Design review of a minibinder against a YubB ferredoxin-like domain protein

The target is a YubB ferredoxin-like domain-containing protein from Bacteroidota, or possibly one domain of it: MANWCSNTVVFEGKPEAITQIQQLFQILKEKEEQAEEGQLPDFSDSTNGGYFFNIYWNEGDEGNFQYETKWSPNSEILRSIADRYQVDFVQDYEEMGNGIYGRATYQNGILDDVCLSDEDIEAYDFDEDTDTYHFEGETYESDCEILETLLERKLSLL

The starting design is a helical minibinder of 64 residues: SRREMRRLARRLLKLIERGEDVSEAKEEFFDLLREQGVKFNPEDFDRVPWQFVKMLAYRAIERQ

The predicted pose of the binder on its target:
């Protein structure tokens, strides 16, 4: 059983910095494929993990990456990358097997990480008999829209 | 539209998770990406379908 956390990150900054980050992620992807194990930038502190696995990006879309981490998001590693290249980022992450769903935003040197609590997630129910979700009197085929709504509401309160 | 893209991506992700037939939803997703000018490699869907949908839907919705 793998508890993989899905991460989508967008870095924002000067074009030169974004190109350097793209090259960094190219190196990480190549090393992962070669060694068949998760990777960290050479300059990162490995004490708390946060290794990048299964890195993907769309050709031509620099600075935008999809990857996995074990158990939880790696926002502090992304912060170290952002500090090194002087950029901002937005990281969307999810691992619903353990109720993890959130967004970390790094802007002007400030990391603001907002994730749903157990109480937030208890606002909807899964009906095993119909394979549907129930939220605020409506029925959904997937909890994706519900989770997006819950997170958007939580972000708007800040 | 963003709402249409979100709905189609969610449907496609659910089909992928269940191992169900994705053919129709995949082609609709590709068509919507093309309408929005998002360049993509269709072979990536075959190789990494989940990551493809997550990344490309994000690109179409958030980076307009």
């Amino acid at each position: 059983m793998a508890n993989w956390c899905s991460n989508t990150v967008v870095f924002e900054g000067k074009p030169e910095a974004i190109t350097q980050i793209q090259q960094l992620f190219q190196i990480l992807k190549e090393k992962e494929e070669q060694a068949e194990e998760g990777q960290l930038p050479d300059f990162s502190d490995s004490t708390n993990g946060g290794y990048f696995f299964n890195i993907y990006w769309n050709e031509g879309d620099e600075g935008n990456f999809q990857y996995e981490t074990k158990w939880s998001p790696n926002s502090e590693i992304l912060r170290s990358i952002a500090d090194r290249y002087q950029v901002d980022f937005v990281q969307d992450y999810e691992e619903m097997g353990n109720g993890i769903y959130g967004r970390a935003t790094y802007q002007n040197g400030i990391l603001d990480d907002v994730c749903l609590s157990d109480e937030d997630i208890e606002a909807y129910d899964f009906d095993e008999d119909t394979d549907t979700y129930h939220f605020e009197g409506e029925t959904y085929e997937s909890d994706c829209e519900i989770l997006e709504t819950l997170l958007e509401r939580k972000l708007s309160l800040l | 539209s963003r709402r249409e893209m979100r709905r189609l991506a969610r449907r496609l992700l659910k089909l992928i998770e269940r191992g169900e037939d994705v053919s129709e939803a995949k082609e609709e997703f590709f068509d919507l990406l093309r309408e929005q000018g998002v360049k993509f490699n269709p072979e990536d869907f075959d190789r990494v379908p989940w990551q493809f949908v997550k990344m490309l839907a994000y690109r179409a919705i958030e980076r307009q």

The site has two parts. Binder helix 1 faces an acidic patch of the target, formed by Asp131, Glu141, Glu145 and Glu148 near Cys144. Binder helix 4 lies across target strand residues Thr8, Val10 and Asn64 to Gln66, and reaches a target loop carrying Tyr56, Asn58 and Asp61. All structures and binding effects here are computed, not measured, and may be mistaken. Each candidate modifies the running best, initially the starting design, and is compared with it.

For the variant with Arg10 to Ala and Arg59 to Ile, the interface is predicted to bind far better. In helix 1, Ala10 gives up salt bridges to target Glu145 and Glu148 but still rests against Cys144. In helix 4, Ile59 stays against target Asp61 without the former salt bridge. Compact nonpolar side chains may fit these spots better than long charged ones, though neither mutation is tested alone. Both carry forward into the running best.

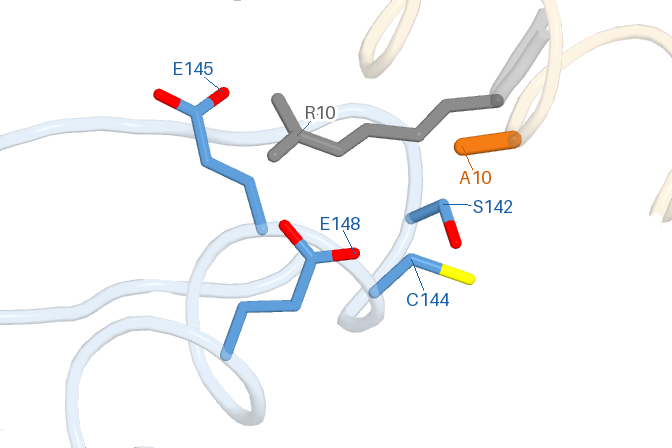
Arg10 to Ala beside target Cys144, Glu145 and Glu148, with the old side chain gray, the new one orange and target residues blue. Dashes in these pictures mark polar contacts in a single prediction; a bond that most other predictions lack is treated as absent in the text.

With Asn41 to Arg and Asp44 to Met applied, predicted binding is greatly reduced. Binder Asn41 only grazes target Asn58, whereas Asp44, in helix 3, lies against target Tyr56 and hydrogen bonds to it. The candidate has no reliable placement on the target, perhaps because methionine is a poor substitute for that hydrogen bond acceptor.

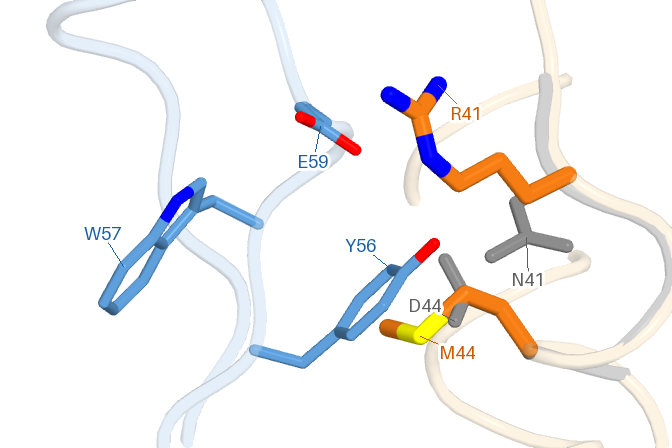
Asp44 to Met and Asn41 to Arg, overlaid on the earlier pose, near target Tyr56, Trp57 and Glu59.

Ala10 to Glu and Arg63 to Tyr modify the binder next, and its computed affinity falls sharply. In the running best, Ala10 touches target Cys144, and Arg63, in helix 4, hydrogen bonds to target Asn64. The new complex is too uncertain to read. Glutamate could be repelled by the acidic patch, but the tyrosine may contribute too.

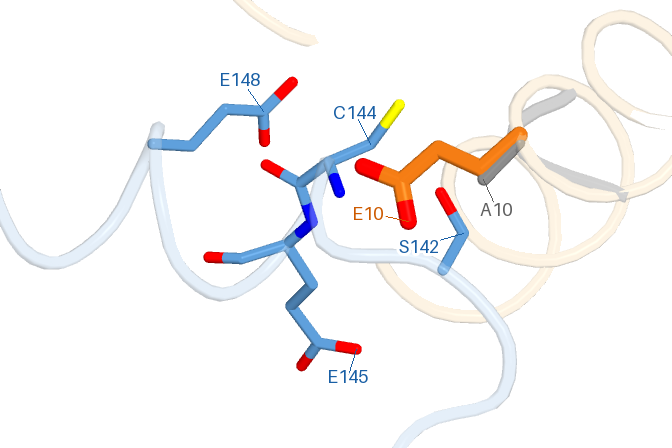
Ala10 to Glu, overlaid on the earlier pose, near target Cys144, Glu145 and Glu148.

There is reason to expect that Lys14 to Arg with Asp44 to Glu makes binding weaker. In helix 1, Arg14 reproduces the lysine's salt bridge to target Asp131 and its hydrogen bonds to the target backbone at Asp131 and Glu141. Binder Glu44 still touches target Tyr56 but loses the hydrogen bond. The extra methylene may misplace the carboxylate, suggesting that length matters here as well as charge.

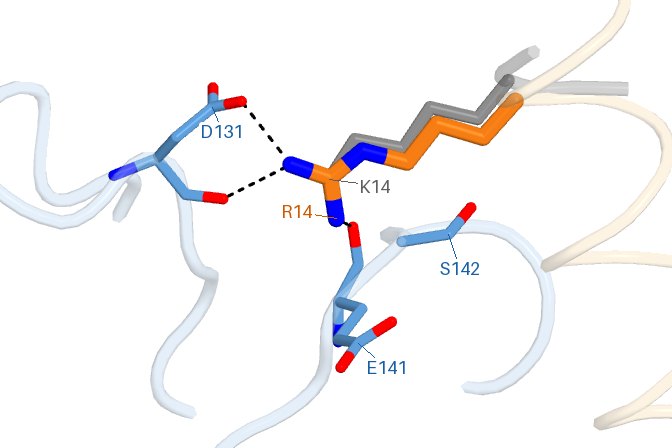
Lys14 to Arg with target Asp131, Glu141 and Ser142.

The pairing of Val48 to Ala and Trp50 to Tyr has a favorable predicted effect on binding. Binder loop residue 48 loses its steady contact with target Tyr56. In helix 4, Tyr50 settles against target Ser6, where tryptophan only brushes Ser6 and Glu94. Further along, binder Leu56 gains contact with target Tyr56, binder Ile59 reaches target Asn58, and binder Arg63 forms a salt bridge with target Glu12.

Binder Arg47 also no longer sits near the like charge of target Lys29. Against these gains, binder Arg6 loses a salt bridge to target Glu152, and binder Gln51 a hydrogen bond to the backbone of target Asn54. The two smaller side chains may let helix 4 seat more fully. Both mutations join Ala10 and Ile59 in the running best.

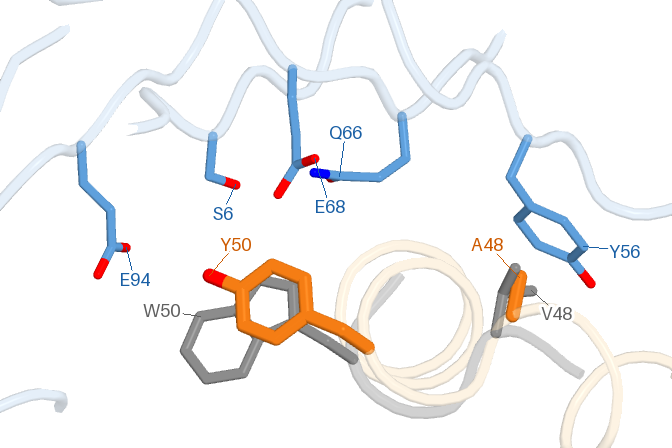
Trp50 to Tyr and Val48 to Ala with target Ser6, Tyr56 and Glu94.

For the variant with Gln51 to Val and Tyr58 to Phe, the modelled interface binds far worse. Both positions lie in helix 4, where Gln51 meets target Tyr56 and Gln66, and Tyr58 covers target Thr8 and Val10. No dependable arrangement emerges for the candidate. Valine is shorter and less suited to a helix, and phenylalanine lacks the hydroxyl, so either could be responsible.

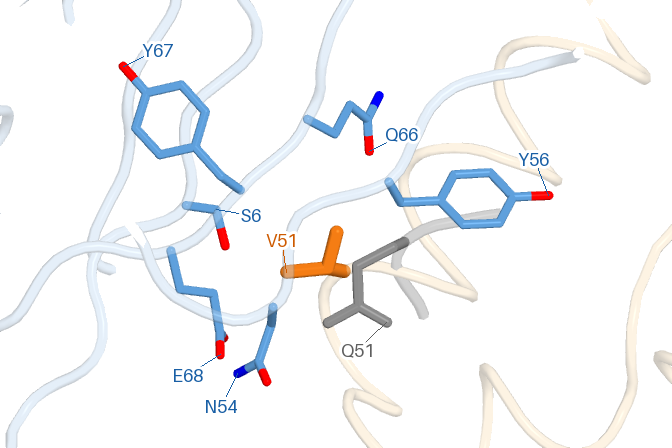
Gln51 to Val with target Asn54, Tyr56 and Gln66.

With Asn41 to Ser and Lys54 to Asn applied, binding is expected to be much reduced. Binder Lys54, in helix 4, lies along target Gln66 and pairs with target Glu94. The candidate docks differently, with its Asn54 hydrogen bonding to target Asn48 and its Ser41 just reaching target Met1. The lysine's charge and reach may help hold the original orientation.

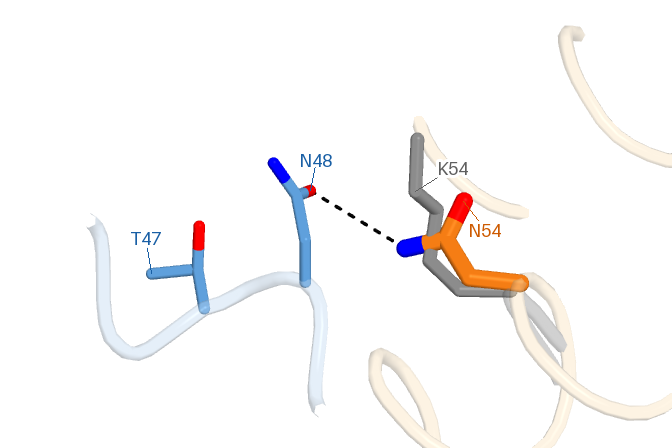
Lys54 to Asn, with the old binder overlaid on the new pose, near target Thr47 and Asn48.

When the binder takes Gln51 to Thr and Leu56 to His, its predicted affinity falls steeply. Both original side chains lean on target Tyr56, with the glutamine also touching target Gln66 and the leucine target Asn58. The candidate cannot be placed with confidence. A shorter side chain and a more polar one plausibly disturb the packing around that tyrosine.

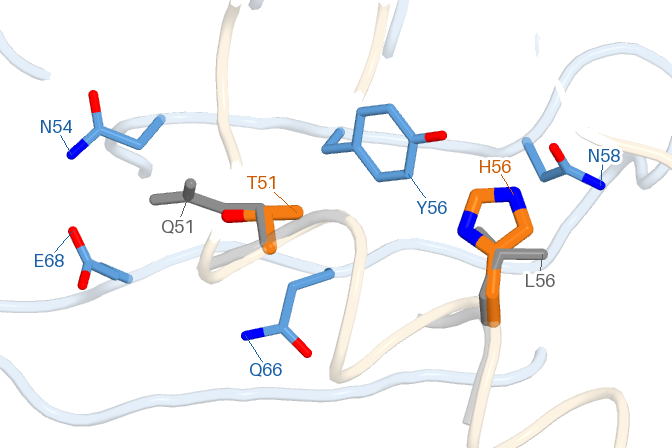
Gln51 to Thr and Leu56 to His, overlaid on the earlier pose, near target Tyr56, Asn58 and Gln66.

There is reason to expect that Met55 to Asn with Tyr58 to Ser makes binding much weaker. Binder Met55 sits mid-helix against target Tyr56, Asn64, Phe65 and Gln66, one turn from binder Tyr58. The modelling yields no trustworthy complex, probably because two small polar residues cannot supply the same nonpolar surface.

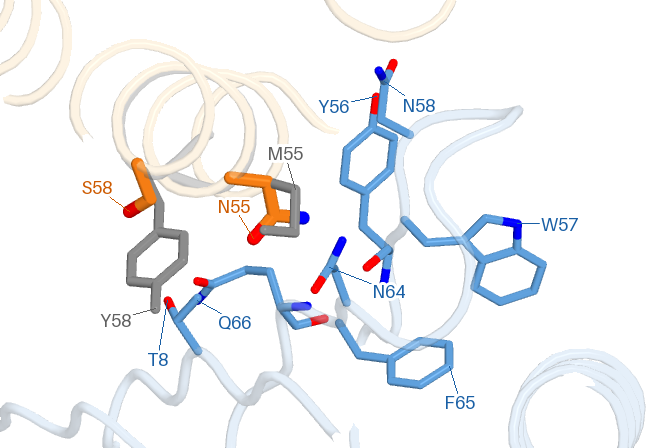
Met55 to Asn and Tyr58 to Ser, overlaid on the earlier pose, near target Thr8, Tyr56 and Phe65.

The combination of Phe30 to Leu and Met55 to Tyr is computed to be strongly unfavorable for binding. Position 30, in binder helix 2, has no consistent target contact either way. Tyr55 keeps the methionine's partners and adds target Trp57, Asn58 and Asp61, hydrogen bonding to the last. However, binder Tyr50, Leu56 and Ile59 lose their respective contacts with target Ser6, Tyr56 and Asn58. The bulky ring may prop its neighbors away, although Leu30 could also unsettle the binder's fold.

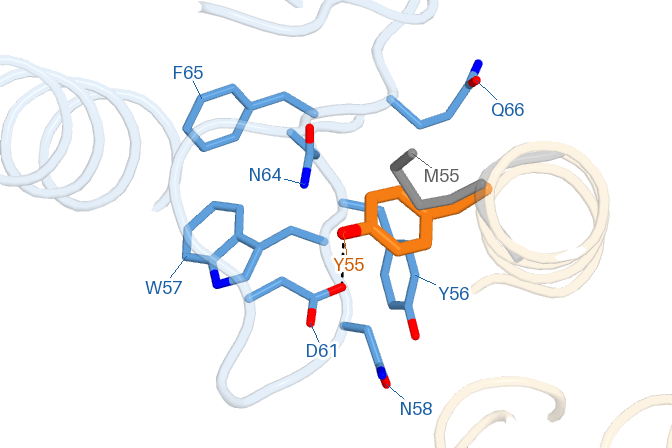
Met55 to Tyr with target Tyr56, Trp57, Asp61 and Phe65.

For the variant with Lys39 to Leu and Arg63 to Tyr, the interface is predicted to bind far worse. Binder loop residue 39 keeps its hydrogen bond to target Asn58, which it makes through its backbone. Tyr63 trades the salt bridge with target Glu12 for contact with target Val10. Binder Gln51 and Met55 gain interactions, but Tyr50 leaves target Ser6 and Ile59 leaves target Asn58 and Asp61. Losing the charge pair may shift helix 4.

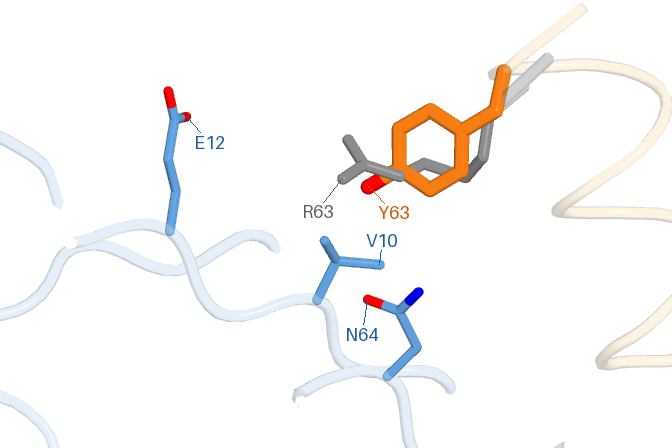
Arg63 to Tyr with target Val10, Glu12 and Asn64.

With Arg18 to His and Met55 to Leu applied, predicted binding is roughly maintained. In helix 1, His18 drops the salt bridge to target Asp131. Leu55 keeps target Tyr56, Asn64 and Phe65 and exchanges Gln66 for Trp57, while binder Leu56 and Ile59 lose some packing. The contacts do not fully explain why these losses cost so little, though leucine does resemble methionine in size and hydrophobicity. The running best is unchanged.

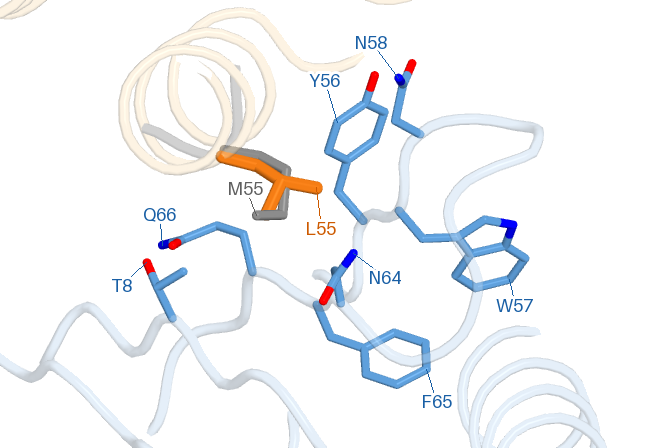
Met55 to Leu with target Tyr56, Trp57, Asn64 and Phe65.

Through Asp44 to Leu and Lys54 to Asn, the binder's modelled affinity drops a long way. The mutations remove the carboxylate that bonds to target Tyr56 and the charge that pairs with target Glu94. Losing both polar anchors may be why no convincing docking appears.

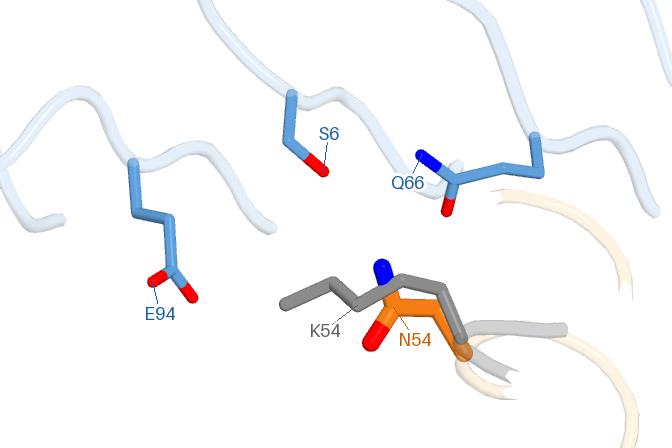
Lys54 to Asn, overlaid on the earlier pose, near target Ser6, Gln66 and Glu94.

Tyr58 to Ser with Arg63 to Asn is expected to make binding far weaker. Serine lacks the ring that covers target Thr8 and Val10, and asparagine cannot form a salt bridge with target Glu12. The binder's position becomes uncertain, consistent with the end of helix 4 needing a hold on the target strands.

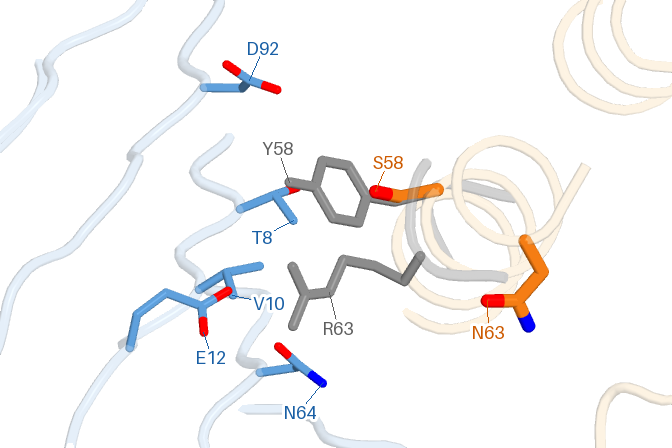
Tyr58 to Ser and Arg63 to Asn, overlaid on the earlier pose, near target Thr8, Val10 and Glu12.

For Asp44 to Arg and Lys54 to Ala, the predicted effect on binding is highly unfavorable. Arginine puts a long cation where a short acid meets target Tyr56, and alanine has no charge to offer target Glu94. Either could account for the result, but no bound structure is reliable enough to show new contacts.

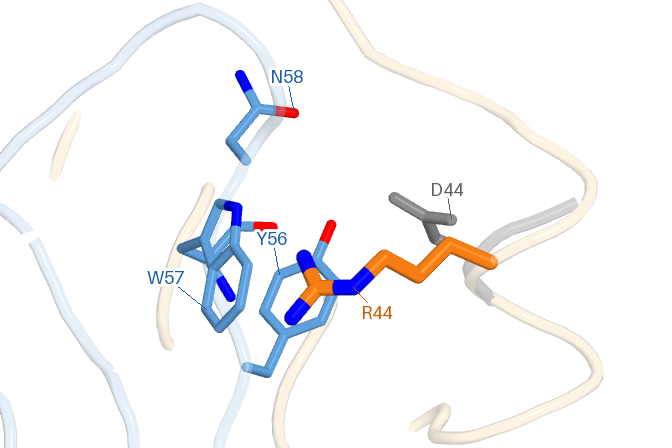
Asp44 to Arg, overlaid on the earlier pose, near target Tyr56, Trp57 and Asn58.

For the variant with Asp44 to Trp and Ile59 to Asn, the computed interface binds much worse. Tryptophan may crowd target Tyr56, and asparagine may not reproduce the isoleucine's fit against target Asn58 and Asp61. Both ideas rest on the old contacts, since the candidate's placement is unresolved.

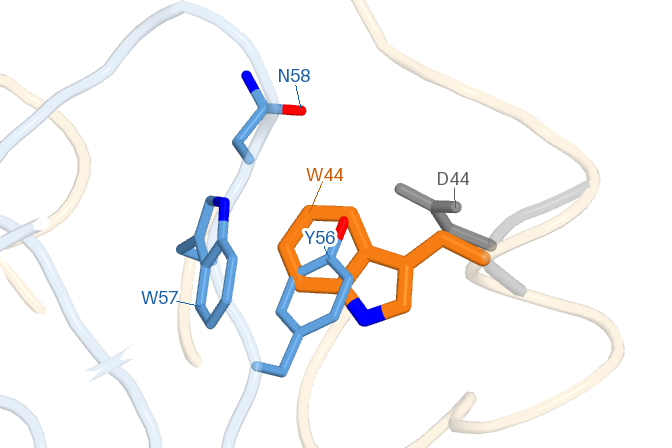
Asp44 to Trp, overlaid on the earlier pose, near target Tyr56, Trp57 and Asn58.

With Ala10 to Gly and Phe52 to Tyr applied, predicted binding is sharply reduced. Position 52, in helix 4, touches target Tyr56 with either ring. Gly10 lacks the methyl that rests on target Cys144 and only skims that residue and Ser142. Binder Arg7 loses its salt bridge to target Glu145, and binder Tyr50 and Leu56 lose packing. Glycine may loosen helix 1, though an effect of the added hydroxyl cannot be excluded.

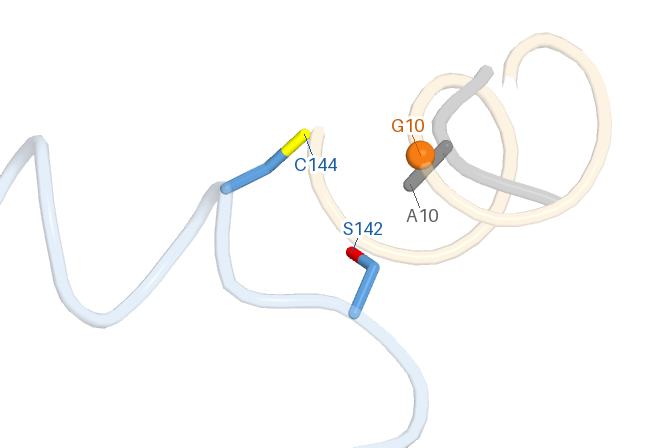
Ala10 to Gly with target Ser142 and Cys144.

The best design overall carries Arg10 to Ala, Val48 to Ala, Trp50 to Tyr and Arg59 to Ile, and is predicted to bind far better than the start, with a confidently modelled interface: SRREMRRLAARLLKLIERGEDVSEAKEEFFDLLREQGVKFNPEDFDRAPYQFVKMLAYIAIERQ

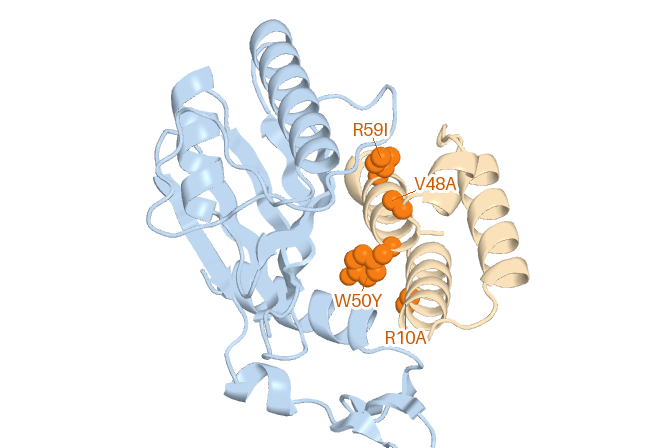
The whole complex, with the target pale blue, the binder pale orange and the side chains that differ from the start as orange spheres.

Because every candidate changes two residues, preferences at single positions remain inferences. The predictions favor an interface carried by binder helix 4, with Gln51, Phe52, Met55 and Leu56 gathered around target Tyr56, and the short acid Asp44 hydrogen bonding to it from helix 3. They favor a medium hydrophobic side chain at binder position 55, either methionine or leucine, along with tyrosine at 58, isoleucine at 59, and alanine at 48 paired with tyrosine at 50. Long positive side chains at binder positions 54 and 63 complement target Glu94 and Glu12.

On helix 1, the predictions favor alanine at 10 against target Cys144, with basic neighbors facing the acidic patch, although Arg18 appears replaceable. They argue against glycine or a charge at 10, any tested substitute for Asp44, short branched residues at 51, asparagine or tyrosine at 55, serine at 58, and removing the charge at 54 or 63.